Biochemist: The target is human nucleoredoxin-like protein 2 (NXNL2): MVDILGERHLVTCKGATVEAEAALQNKVVALYFAAARCAPSRDFTPLLCDFYTALVAEARRPAPFEVVFVSADGSSQEMLDFMRELHGAWLALPFHDPYRHELRKRYNVTAIPKLVIVKQNGEVITNKGRKQIRERGLACFQDWVEAADIFQNFSV

The starting binder is a nanobody, numbered sequentially along its chain: QLQLVESGGGLVQPGGSLRLSCEASGFDFSDYAMGWYRQAPGKQRELVAFITSGGSTNYADSVKGRFTISRDNAKNTVYLQMNSLRPEDTAIYYCAAGEYTIEWDSGSYEVTYDYWGKGTPVTVSS

A model of the two together, with the target as the first chain:
Amino acid sequence: MVDILGERHLVTCKGATVEAEAALQNKVVALYFAAARCAPSRDFTPLLCDFYTALVAEARRPAPFEVVFVSADGSSQEMLDFMRELHGAWLALPFHDPYRHELRKRYNVTAIPKLVIVKQNGEVITNKGRKQIRERGLACFQDWVEAADIFQNFSV
Amino acid sequence: QLQLVESGGGLVQPGGSLRLSCEASGFDFSDYAMGWYRQAPGKQRELVAFITSGGSTNYADSVKGRFTISRDNAKNTVYLQMNSLRPEDTAIYYCAAGEYTIEWDSGSYEVTYDYWGKGTPVTVSS
């Protein structure tokens, strides 16, 4: 993920900081645009959490998949509370990182929630990640990982 | 494959009631907004009511106070209770399912309907 996030830091819901390059290398990355006070975001987030948990957090062989939350929240506390309440064990851009706004513009996100699946170079695999998860469940990940040209054993 | 099947339409006298049902089969509807639309002969299809996956509702002004939309996510079913029916309620009623979002700048709901039922006719006539 060198091209769009490689020199940045990401945060966990517990406040730990990780380097984006190390956390995202050789993975399919989902950019998740959402907000705590957005009812559609709150309705979708548990579904994304179940998807992520099955692929990564509870898998015997974790899939090469990571979610980066790009918050549209109005405060750092709202963002963290949202992550702690509903999110899976994935990553986020820090609330104060202005790059949140640049990613929104880059991917032309006009409405939330939005799940954009990207390659390591930031090229869009699909901007319909929400729909694909809803309609195909875990099966949609096989298409994403193939499009990303990533070769790694994992449990589906 | 997602399918929507409406039922409960028919002929009813003015002032009467009907309850429409729309059963979905295929995938889990937990992330869909569900809507009822209607189309009278010679008119454009119009929104009657919708309900978000979280249970928030919205109604056309013409039906407020008379119609109630509800959903049972465990049964993948949405309902439209229609009371105090009038001749102008005569139409084919369509169930629709779609993805709902909040527009970033306006804060308004936006729904993109991906699935439509075949419709159930409702006739209100004396």

Where do they meet?

Structural biologist: In the binder's CDR3 loop, I102 and W104 make backbone hydrogen bonds with target I112 and T110. CDR1 and CDR3 engage the target's helical R130, K131, R134 and E135, while CDR2 reaches target D43. All structures and binding changes here are predictions, not measurements.

Biochemist: What does I to M at position 102 do?

Structural biologist: The isoleucine rests against target C38 and P40. The predicted effect is strongly positive, making this mutant the parent for further mutations. Methionine keeps the backbone bond and lies against target C38 and I112, while binder D31 gains target L47. Its flexibility may help the interface settle.

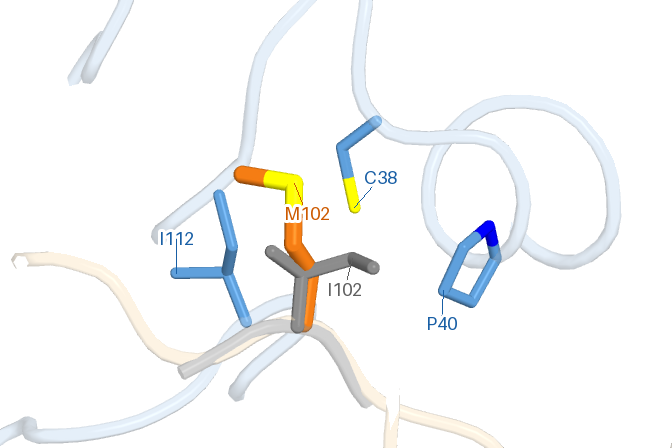
I to M at position 102 beside target C38, P40 and I112, with the old side chain gray, the new orange and the target blue. Throughout, dashed lines are the polar contacts of just the one model drawn; the text goes by what most predictions agree on, which may be fewer bonds.

Biochemist: And D to E at position 28, with M to I at 102?

Structural biologist: D28, in CDR1, grazes target R134; M102 contacts target C38 and I112. The predicted effect is strongly negative, so the parent stays. Glutamate adds nothing, isoleucine resumes its earlier contacts, and binder Y109 loses target A39 and P40. Losing methionine is a plausible cause.

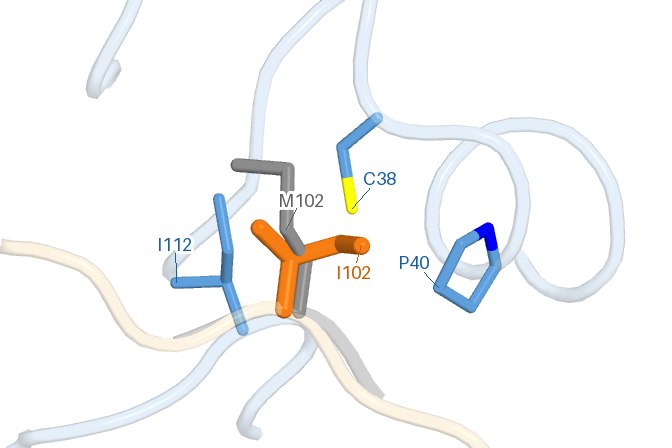
M to I at position 102, with target C38, P40 and I112.

Biochemist: What about D to T at position 28, M to I at 102 and E to V at 103?

Structural biologist: E103, in CDR3, only brushes target T110 and A111. This set has a large negative predicted effect. T28 hydrogen-bonds to the backbone of target R134, but binder D31 loses its salt bridges to target R130 and R134, which may outweigh that.

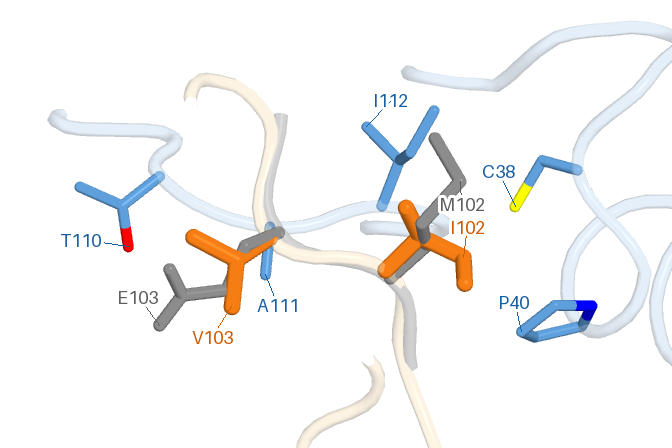
M to I at position 102 and E to V at 103, near target C38, P40 and T110 to I112.

Biochemist: Suppose those mutations at 28 and 102 come with S to R at position 53.

Structural biologist: S53, in CDR2, hydrogen-bonds to target D43. Again the predicted effect is strongly negative. Arginine bonds to that residue's backbone, but D31 loses both salt bridges, a likely cost.

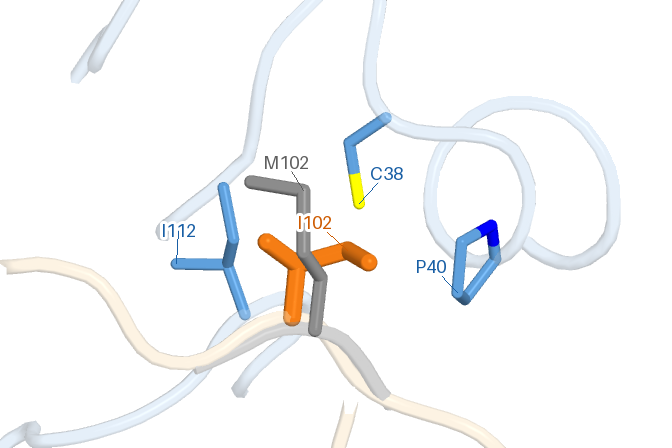
M to I at position 102 against target C38, P40 and I112.

Biochemist: And the same pair with E to Q at position 103?

Structural biologist: The glutamate skims target T110 and A111. The predicted effect is slightly positive, and T28, I102 and Q103 enter the parent. Only position 103 separates this from the valine mutant, so glutamine suits this background better. Its equally faint contacts don't explain why, though D31's salt bridges survive.

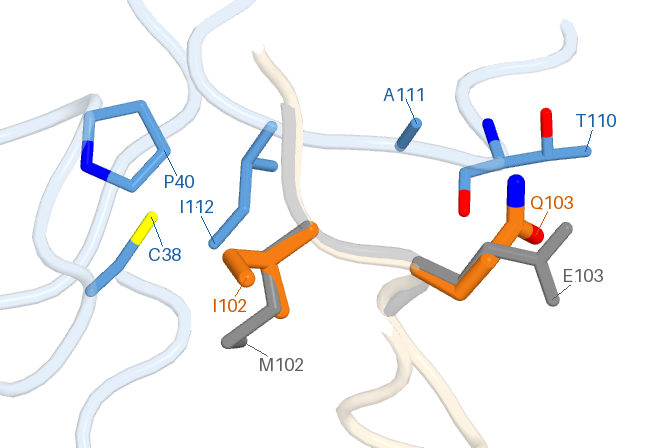
M to I at position 102 and E to Q at 103, near target C38, P40 and T110 to I112.

Biochemist: How about Q to E at position 103 with E to Y at 110?

Structural biologist: Q103 grazes target T110 and A111; binder E110, also in CDR3, has no stable partner. The predicted effect is negative. E103 stays peripheral and the tyrosine finds no partner, so the contacts offer no explanation.

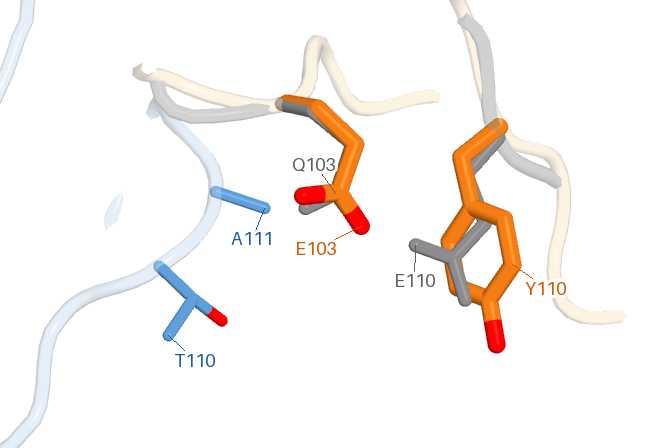
Q to E at position 103 and E to Y at 110, with target T110 and A111.

Biochemist: What of S to R at position 30, I to M at 102 and Y to F at 113?

Structural biologist: S30, in CDR1, brushes target L47 and R134, I102 meets target C38 and P40, and CDR3's Y113 makes no lasting contact. The predicted effect is large and negative. Methionine packs as before, but R30 and F113 engage nothing. D31 loses target F44 and both salt bridges, possibly explaining the drop.

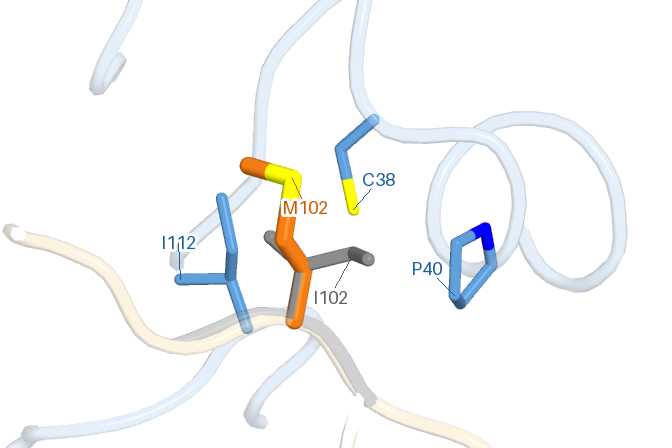
I to M at position 102 among target C38, P40 and I112.

Biochemist: And Q to E at position 103 with W to L at 104?

Structural biologist: Beside the peripheral Q103, binder W104 nestles among target F33, A72, R104, V109 and I112. A strongly negative effect is predicted. Leucine keeps the backbone bond but loses target F33, A72 and V109, suggesting it is too small. D31's salt bridges also disappear, and neither mutation is isolated.

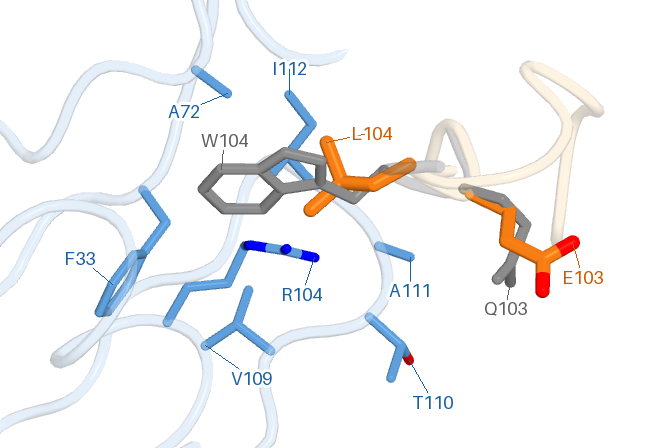
W to L at position 104 and Q to E at 103, with target F33, A72, R104 and V109 to I112.

Biochemist: What if Q to E at position 103 accompanies T to S at 101?

Structural biologist: T101, in CDR3, lies against target A111 and I112. Here the predicted effect is negative. Serine hydrogen-bonds to target R130 but gives up I112, perhaps for lack of threonine's methyl group. D31's salt bridges go too, and E103 may contribute.

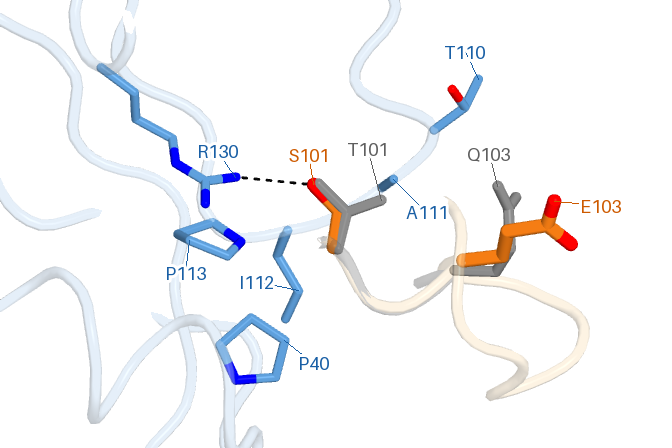
T to S at position 101 and Q to E at 103, with target P40, T110 to P113 and R130.

Biochemist: How about F to Y at position 27, S to R at 30 and S to Y at 53?

Structural biologist: In this parent, CDR1's F27 lacks a stable contact, S30 skims target L47 and R134, and S53 grazes target D43. The predicted effect is positive, and all three carry forward. Y27 meets target E135, while Y53 remains marginal. R30 lies along target L47 and forms a salt bridge with D50. That pairing may help, though R30 failed to form it in the earlier combination.

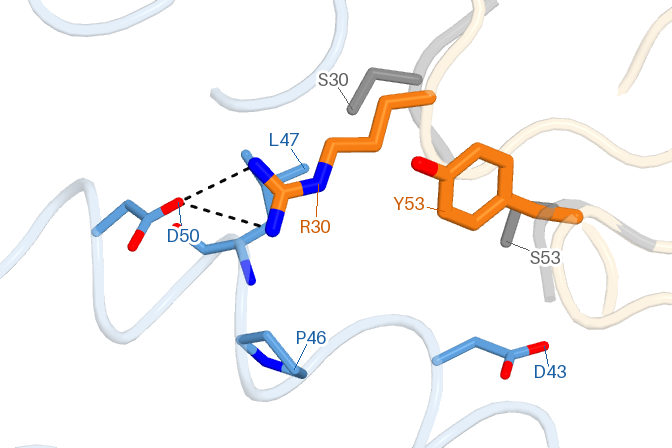
S to R at position 30 and S to Y at 53, with target D43, P46, L47 and D50.

Biochemist: And I to M at position 102, Q to V at 103 and Y to F at 113?

Structural biologist: I102 touches target C38 and P40, Q103 is peripheral, and Y113 is unengaged. The predicted effect is about neutral, so the parent stays. The replacements keep similar contacts, which may be why, although binder D105 gains a salt bridge to target R104.

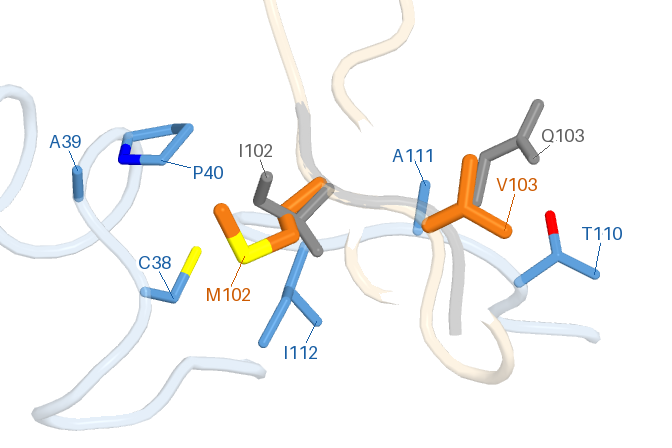
I to M at position 102 and Q to V at 103, with target C38 to P40 and T110 to I112.

Biochemist: What about Y to G at position 27 with I to M at 102?

Structural biologist: Y27 leans on target E135, and I102 on target C38 and P40. Predicted binding is essentially unchanged, and the parent stands. Glycine loses the contact, while methionine trades target P40 for I112. Either the ring matters little or the mutations offset each other.

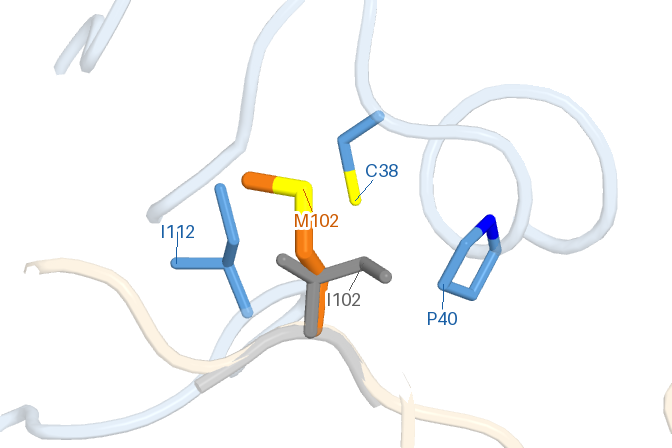
I to M at position 102 next to target C38, P40 and I112.

Biochemist: And R to Y at position 30, Y to N at 53 and T to F at 101?

Structural biologist: R30 holds target L47 and D50, Y53 brushes target D43, and T101 meets target A111 and I112. The predicted effect is sharply negative. Phenylalanine keeps threonine's partners, but Y30 and N53 have none, and binder G54 loses its bond to target D43. Those losses may be responsible, though phenylalanine's bulk could contribute.

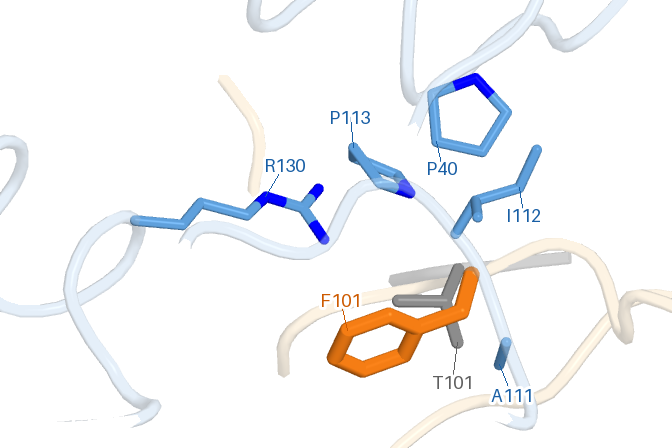
T to F at position 101, with target P40, A111 to P113 and R130.

Biochemist: What of S to R at position 56, Q to V at 103 and Y to F at 113?

Structural biologist: Neither CDR2's S56 nor Y113 has a regular partner, and Q103 skims target T110 and A111. The effect is predicted to be negative. R56 just reaches target A39, and V103 and F113 add no contacts. Binder R30 loses target L47 and Y32 loses target E135, suggesting a loosened CDR1.

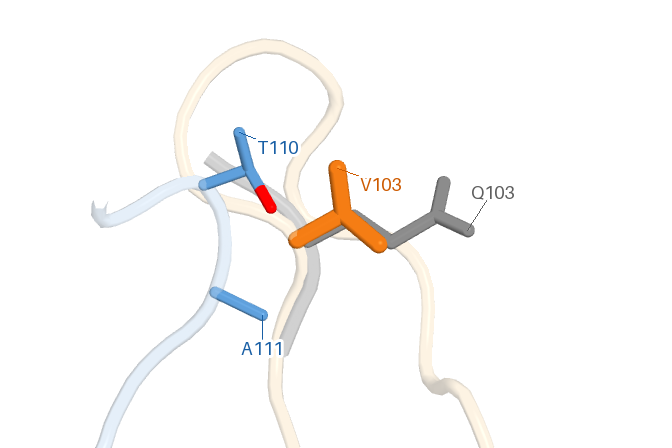
Q to V at position 103 beside target T110 and A111.

Biochemist: Which design comes out best overall?

Structural biologist: The parent carrying Y27, T28, R30, Y53 and Q103, whose predicted binding is far better than the starting design's: QLQLVESGGGLVQPGGSLRLSCEASGYTFRDYAMGWYRQAPGKQRELVAFITYGGSTNYADSVKGRFTISRDNAKNTVYLQMNSLRPEDTAIYYCAAGEYTIQWDSGSYEVTYDYWGKGTPVTVSS

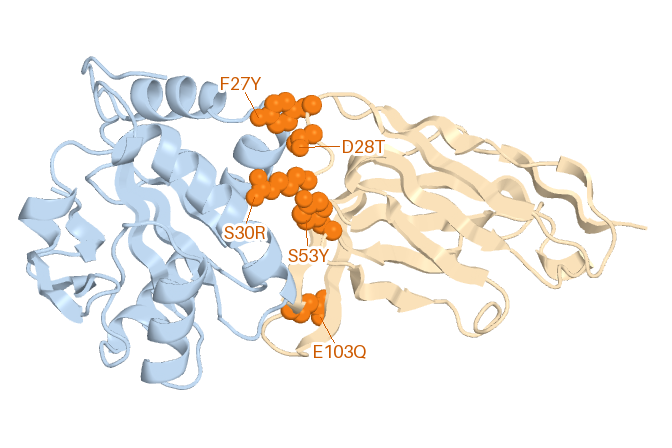
The final complex, with the target pale blue, the binder pale orange and side chains that differ from the start as orange spheres.

Biochemist: So what does this target want from a binder?

Structural biologist: The predictions favor a CDR3 that pairs its backbone with target T110 and I112, with a large aromatic at 104, threonine at 101, and hydrophobic isoleucine or methionine at 102, depending on background. Alongside isoleucine, they favor neutral, polar glutamine at 103.

They also favor complementary charges: binder D31 and E99 against target R130 and R134, binder D114 against target K131, and arginine at 30 when it reaches target D50. Binder tyrosines 32 and 115 hydrogen-bond to target E135, and Y100 to target D43.

Although most mutations come in groups, the predictions argue against shrinking 101 or 104 and against combinations that pull CDR1 away. Every mutant that loses D31's salt bridges fares worse, even when it gains hydrogen bonds elsewhere.